# Nanobody substitutions at the surface of ribonuclease VapC

The target is ribonuclease VapC from the Terrabacteria group: MVVDTSALVAILKAEAEAAALLHCLGESRNSTIAMPTLLEVQMVMVSQVGDAGLVDLELLLSRAEIRPLAFDANHLRWALHGWHYYGKGRHRAGLNFGDCFSYGLAMALDRPLLFKGDDFSQTDVKVAVF

The starting binder is a 121-residue nanobody: QVQLVESGGGLVQAGGSLRLSCAASGFTDDIFYMHWYRQAPGKEREWVAAISGGLGGTHYADSVKGRFTISRDNAKNTVYLQMNSLKPEDTAVYYCNVLILRPGKQIDDYWGQGTQVTVSA

Folding the sequences together gives this model.
């Protein structure tokens, strides 16, 4: 399962979906996150709650066994595909720059994407149900 | 081992206030999320409010924003729900829930027995 920024932020900020998202992560065998996506989560947490938010993020990654993956050329081809067909200003799904990394990794690995919101559900990505 | 005991429910007139407590025992200091849920008769259980075990972030359902406040006392290992400006629609059994994320992707999910809140017109 590939994890998007929106899922981790919802967990870290105790949003309504946090419990369901945590249970989904606990049941997954191979949870992964693209390294650029991890940077986005780090930036969001620092901006909203300060450097202490990085400590909570590291604990979540460790205990949920979410493995950060280097973003390679194959992931990049899929990320470009995501922008080309589903990108903001090109499709109603409106994938932004950050979304393309999550989309690209999920498509390249042929694995479900865990996310919150509507953007990715309007694409051809496999959806992790929570 | 882990036990959650809710208290503070009761009967109150509309516009009144109640404070619910959830006393926790058998926990370590690494409680990750504490929640309040409620269930009205004939309805599905709904989420009301949450507080993070870490940075103390709070979040509320739209139906209770501005009226309810979640807080915690770490010394007593207790979570509170201050409910103000109560409405008949707030009538429900209120449940405390704790999610603990343990090493090895183990997620422990604990529920209290619930406390009844009844708001009369």
């Amino acid at each position: 399962m590939v994890v998007d920024t929106s899922a981790l932020v919802a967990i870290l900020k105790a949003e309504a979906e946090a419990a369901a998202l945590l249970h989904c992560l606990g049941e997954s065998r191979n949870s992964t996150i693209a390294m650029p996506t991890l940077l986005e989560v780090q930036m969001v947490m620092v901006s909203q709650v300060g450097d202490a938010g990085l400590v909570d993020l590291e604990l979540l990654l460790s205990r949920a066994e979410i493995r950060p993956l280097a973003f390679d050329a194959n992931h990049l081809r899929w990320a470009l595909h995501g922008w080309h067909y589903y990108g903001k200003g090109r499709h109603r799904a409106g994938l932004n720059f950050g979304d393309c990394f999550s989309y690209g990794l999920a498509m390249a690995l042929d694995r479900p994407l865990l996310f919150k919101g509507d953007d990715f559900s309007q694409t051809d990505v496999k959806v992790a149900v929570f | 081992q882990v036990q959650l005991v809710e208290s503070g429910g009761g009967l109150v007139q509309a516009g009144g206030s109640l404070r619910l407590s959830c006393a926790a025992s058998g926990f370590t200091d690494d409680i990750f999320y504490m929640h309040w849920y409620r269930q009205a008769p004939g309805k599905e259980r709904e989420w009301v409010a949450a507080i993070s075990g870490g940075l103390g972030g709070t979040h509320y359902a739209d139906s209770v924003k501005g009226r309810f406040t979640i807080s915690r006392d770490n010394a007593k290992n207790t979570v509170y729900l201050q409910m103000n400006s109560l409405k008949p629609e707030d009538t429900a059994v209120y449940y405390c829930n704790v999610l603990i994320l343990r090493p090895g992707k183990q997620i422990d999910d604990y529920w209290g027995q619930g406390t009844q809140v009844t708001v009369s017109a």

The site is largely helical and takes in the target's Ile11 to Arg29 and Met45 to Glu65 regions. The nanobody's CDR1 reaches Ile11, Leu22 and Arg63, its CDR2 lies over Ala14 and the surface from Val49 to Asp56, and its CDR3 runs from Leu22 and His23 to Glu65. Numbering is sequential along each chain, without an antibody scheme.

All structures here are models, and all binding effects are predicted by scoring them, not measured. Each mutant is made from and compared with the parent, meaning the best design so far.

## The CDR1 and CDR3 contacts

What does I107V do in CDR3?

Prediction: It is expected to be helpful, and the mutant becomes the parent. Valine rests on the target's Leu22 and His23 just as isoleucine does, with one carbon fewer. Elsewhere, the binder's His59 gains a hydrogen bond to the backbone of target Lys13, so the benefit may come from a small adjustment in fit.

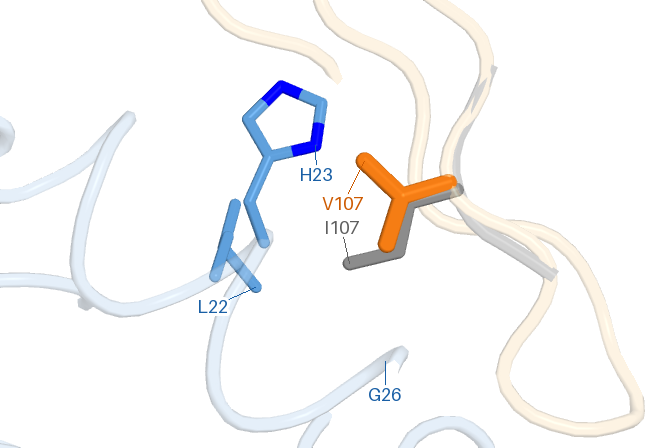
I107V beside target Leu22, His23 and Gly26, with the old side chain gray, the new one orange and target residues blue. Here and below, any dashes link polar atoms that lie close in one sampled model; the discussion ignores those that don't recur across predictions.

How do I31M and Y33W fare together in CDR1?

Prediction: This mutant is expected to be a much stronger binder, and both substitutions are kept. Ile31 touches the target's Leu59 and Arg63, whereas the flexible Met31 reaches Asp56, Leu59 and Leu60. Trp33 preserves tyrosine's hydrogen bond to the backbone of target Ile11 and its packing against Ile11, Ala14 and Leu22. Both may cover nonpolar surface better, but their contributions cannot be separated.

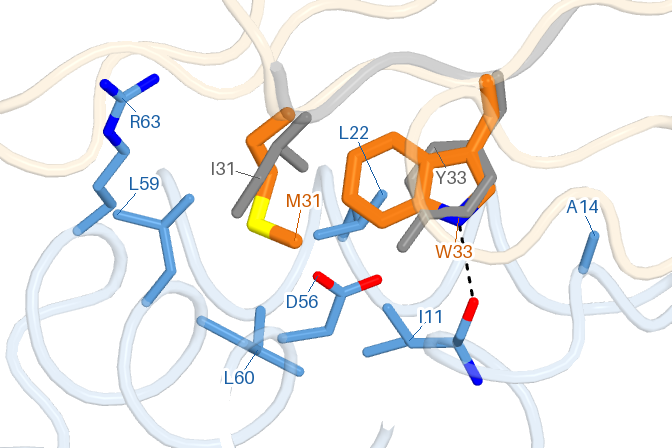
Y33W and I31M with target Ile11, Ala14, Leu22, Asp56, Leu59, Leu60 and Arg63.

What follows from K105R and D109E, both in CDR3?

Prediction: The pair is predicted to be helpful and passes into the parent. Like lysine, residue 105 as arginine hydrogen-bonds to the target's Ser28 backbone and pairs backbone to backbone with Arg63. It adds a bond to the Gly26 backbone and a salt bridge with Glu65, as suits a group with several hydrogen-bond donors. Glu109 loses aspartate's hydrogen bond to target His23, and the binder's Val107 leaves Leu22. Arginine is the likelier source of the gain, though it is not tested alone.

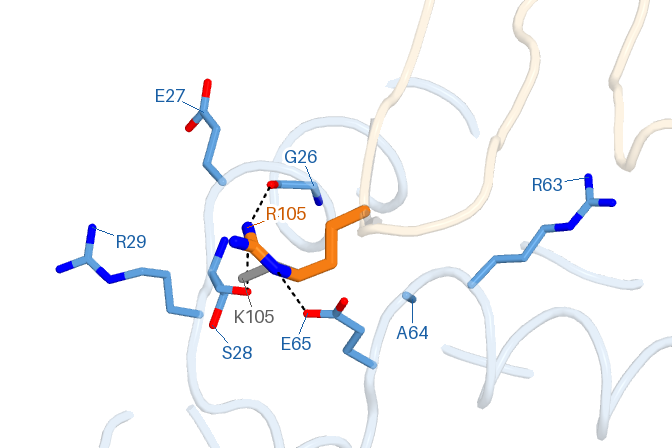
K105R among target Gly26 to Arg29 and Arg63 to Glu65.

What happens when CDR3 takes L101F and R105L?

Prediction: A much weaker binder is expected, so the parent stays. Phe101 keeps leucine's contacts with target Leu60 and Arg63 and spreads onto Leu22, Leu25, Gly26 and Ala64. Leu105 remains against the target but loses all of arginine's hydrogen bonds and its salt bridge, while the binder's Met31 slips off Asp56. The lost polar network may explain the result, as may crowding by the ring.

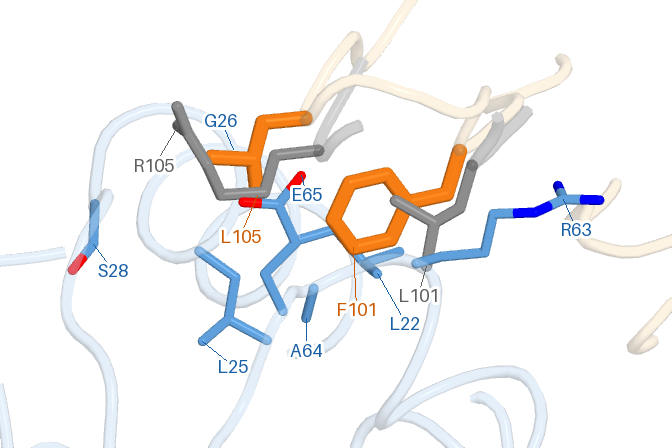
R105L and L101F near target Leu22, Leu25, Gly26, Ser28 and Arg63 to Glu65.

How does L99V affect CDR3?

Prediction: The mutant is expected to be a stronger binder and replaces the parent. Leu99 lies against the target's Ala19 and His23, whereas Val99 meets Ala19 and Leu22. The binder's Leu101 and Val107 now reach Leu22 as well, suggesting that the shorter side chain lets a hydrophobic cluster close around it.

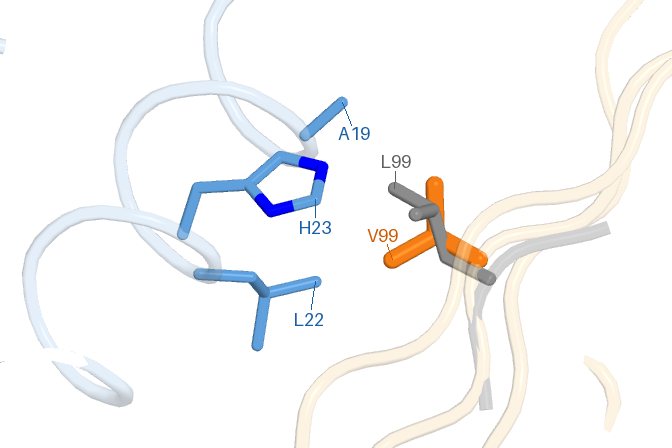
L99V beside target Ala19, Leu22 and His23.

## Around the target's Lys13 to Ala19

What is the effect of I51V in CDR2?

Prediction: It is predicted to be harmless but brings no gain, and the parent keeps Ile51. Either side chain only grazes the target's Ala14, so trimming it probably changes little at the interface.

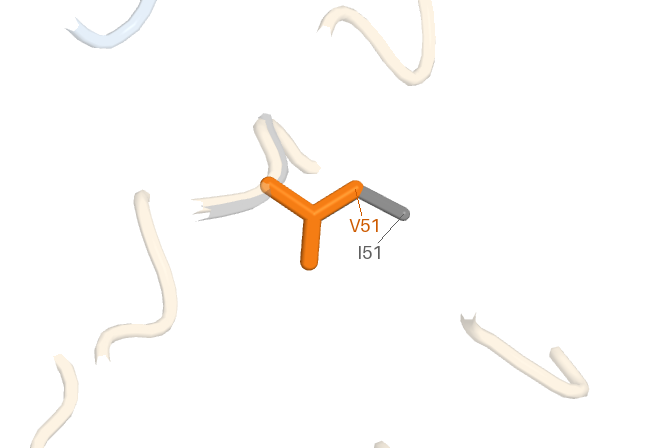
I51V, with no target residue near enough to be drawn.

What about T58I in CDR2 combined with V99F in CDR3?

Prediction: The combination is predicted to be very harmful and is dropped. Residue 58 hardly reaches target Lys13 in either form. Phe99 keeps valine's contact with Ala19 but trades Leu22 for His23. The binder also loses His59's packing on Ala14 and the contacts of Val107 and Glu109 with His23. A ring too bulky for the cluster is a plausible cause, although T58I may contribute.

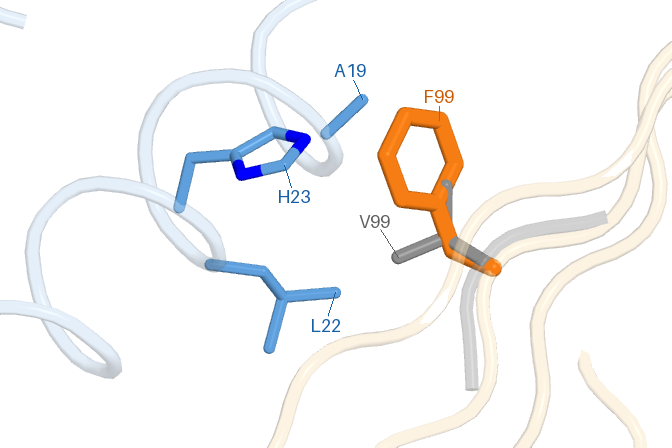
V99F against target Ala19, Leu22 and His23.

How does CDR1 respond to M31F with H35R?

Prediction: This mutant is expected to be a far weaker binder, and neither substitution is kept. In this parent, Met31 touches target Leu59, Leu60 and Arg63, and Phe31 adds Asp56. Arg35, like histidine, makes only glancing contact, near target Ala16 and Ala19. The binder's His59 leaves Ala14 and its Val99 leaves Leu22. Either the rigid ring or a long, charged side chain near alanines could be disturbing the fit.

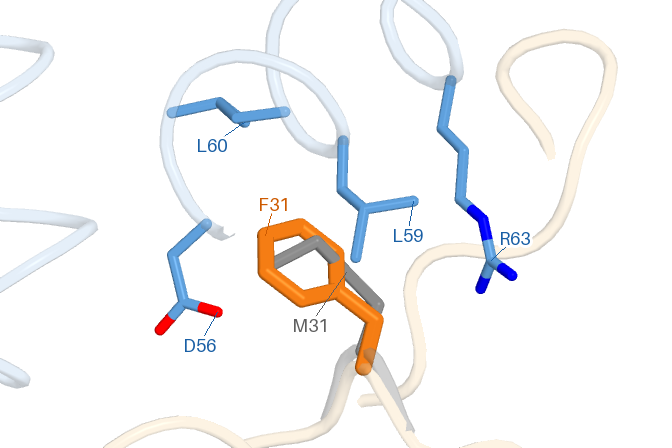
M31F with target Asp56, Leu59, Leu60 and Arg63.

## CDR3 between the target's Leu22 and Arg63

What does V107P do?

Prediction: It is predicted to be very harmful, so valine stays. Proline retains the contacts with target Leu22 and His23 and, along with the binder's Gln106, reaches Gly26. However, Val99 and Leu101 both lose Leu22, and Leu101 also loses Leu60. Proline's constrained backbone probably reshapes the loop at the expense of its hydrophobic core.

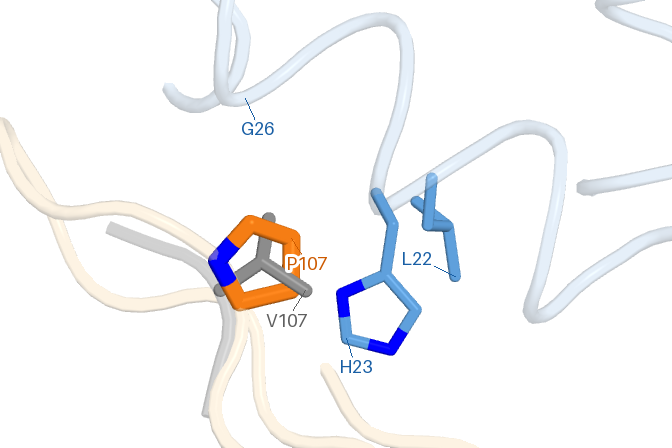
V107P near target Leu22, His23 and Gly26.

What comes of R102D together with V107L?

Prediction: The expected result is a much weaker binder, leaving the parent unchanged. Residue 102 only skims target Arg63, and the charge reversal creates no salt bridge. Leu107 has valine's partners, Leu22 and His23. Elsewhere, the binder's Leu55, His59 and Val99 lose Gly53, Ala14 and Ala19, respectively. The contacts at the substituted positions do not explain so large a drop.

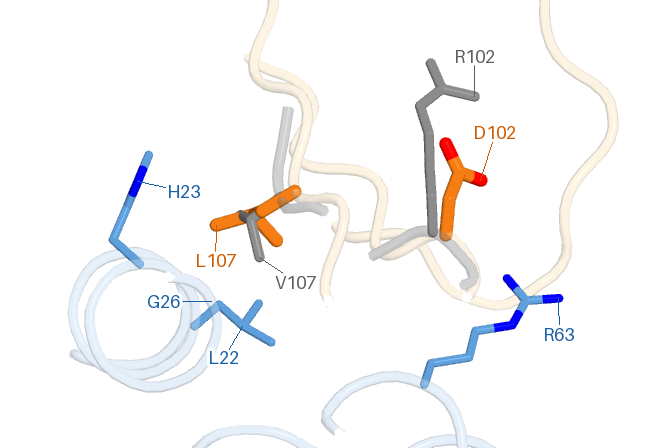
V107L and R102D with target Leu22, His23, Gly26 and Arg63.

How does L101K fare?

Prediction: The substitution is predicted to be severely harmful and is not kept. Leu101 sits against target Leu22, Leu60 and Arg63, with a backbone hydrogen bond to Arg63. With lysine, no reliable binding arrangement emerges, so new contacts cannot be described. A positive charge is presumably unwelcome between leucines and beside an arginine.

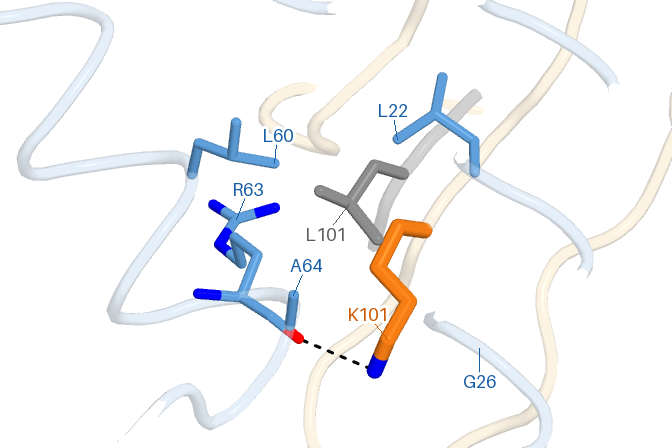
L101K with target Leu22, Gly26, Leu60, Arg63 and Ala64.

## CDR2 beside the target's Lys13 and Asp56

What does S52N change?

Prediction: It is expected to be harmless, with no advantage, and serine remains. Ser52 scarcely meets target Ala14, while asparagine hydrogen-bonds to Asp56 and the Leu12 backbone. The binder's Leu55 meanwhile loses its contact with Gly53 and its backbone hydrogen bond to Asp56, so gains and losses may cancel.

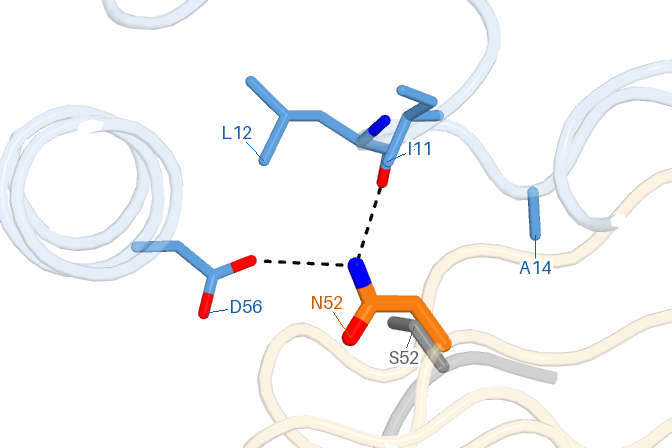
S52N near target Ile11, Leu12, Ala14 and Asp56.

What is the effect of G57L?

Prediction: A stronger binder is expected, and this mutant becomes the parent. Glycine offers almost nothing to target Ala14, whereas leucine settles against Lys13 and Val49. The binder's Leu55 gives up the same Gly53 and Asp56 interactions as with S52N. Here, covering valine and the hydrocarbon part of lysine appears to outweigh that cost.

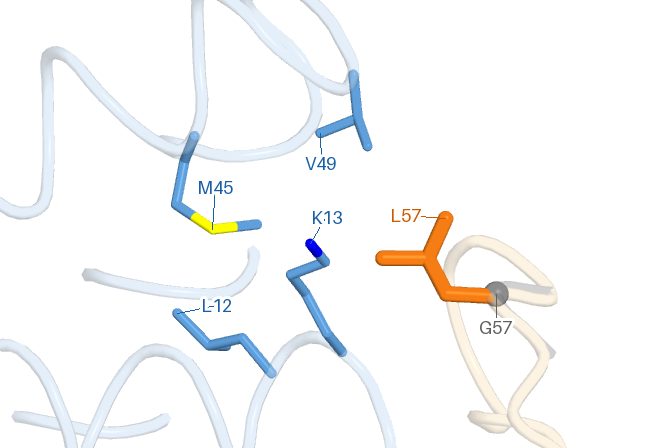
G57L with target Leu12, Lys13, Met45 and Val49.

With Leu57 in place, what does S52Q do?

Prediction: The mutant is expected to bind about as well as the parent, which keeps Ser52. Serine lies at the fringe of target Leu12 and Ala14, and glutamine reaches Asp56 with a hydrogen bond. As with asparagine, the new bond may only repay the cost of taking polar groups out of water.

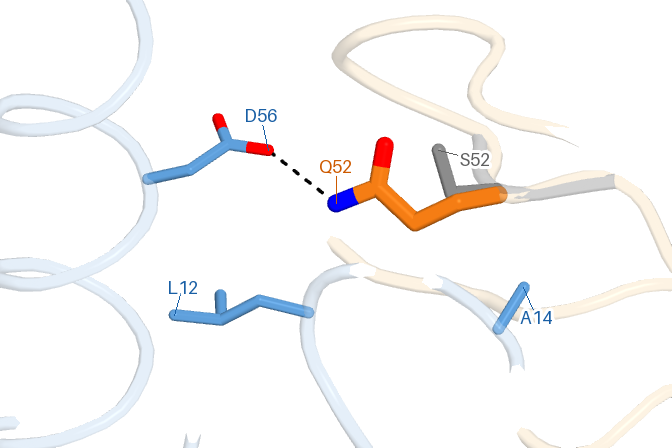
S52Q beside target Leu12, Ala14 and Asp56.

How do G54R and H59N fare as a pair?

Prediction: Together they are predicted to be harmless but no improvement, and the parent stands. Where Gly54 hardly contacts target Asp56, arginine forms a salt bridge with it and leans on Leu59. Asn59 keeps histidine's contacts with target Ala14 and Glu15 and bonds to the Lys13 backbone. The binder's Trp47 gains Glu15, but Leu55 loses Val49. Lost hydrophobic packing may offset the polar additions.

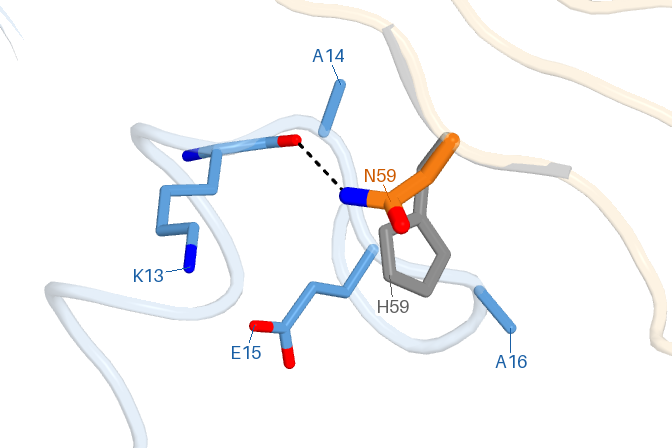
H59N near target Lys13, Ala14, Glu15 and Ala16.

## The whole interface

The best design carries I31M, Y33W, G57L, L99V, K105R, V107 in place of isoleucine, and D109E. It is expected to be a much stronger binder than the starting nanobody, and its interface is modelled with confidence.

Its sequence is: QVQLVESGGGLVQAGGSLRLSCAASGFTDDMFWMHWYRQAPGKEREWVAAISGGLGLTHYADSVKGRFTISRDNAKNTVYLQMNSLKPEDTAVYYCNVVILRPGRQVDEYWGQGTQVTVSA

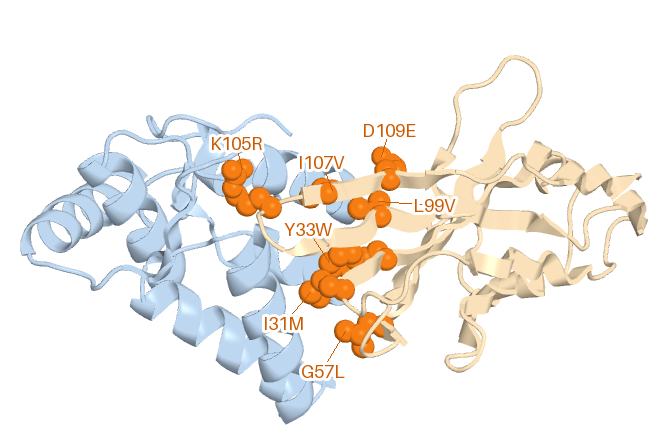
The final complex, with the target pale blue, the binder pale orange and side chains that differ from the start as orange spheres.

The predictions favor a hydrophobic cluster around the target's Leu22, built from the binder's Trp33, Val99, Leu101 and Val107. Compact valines suit 99 and 107, and 101 appears to need a nonpolar side chain. The binder's Met31 covers target Leu59 and Leu60, while Leu55 and Leu57 cover Val49.

At the polar edge, the models favor binder Arg105, which engages the backbone of target Gly26, Ser28 and Arg63 and the charge of Glu65. The binder's Asp29 and Asp30 form salt bridges with Arg63, and Glu109 hydrogen-bonds to His23 in the final model.

The predictions argue against lysine at 101 and proline at 107. With less certainty, because these come in pairs, they also disfavor phenylalanine at 31, 99 or 101, arginine at 35, aspartate at 102, isoleucine at 58 and leucine at 105 or 107. Extra polar bonds from CDR2 to target Asp56 bring no predicted gain, and added contacts count for little when the packing around Leu22 loosens.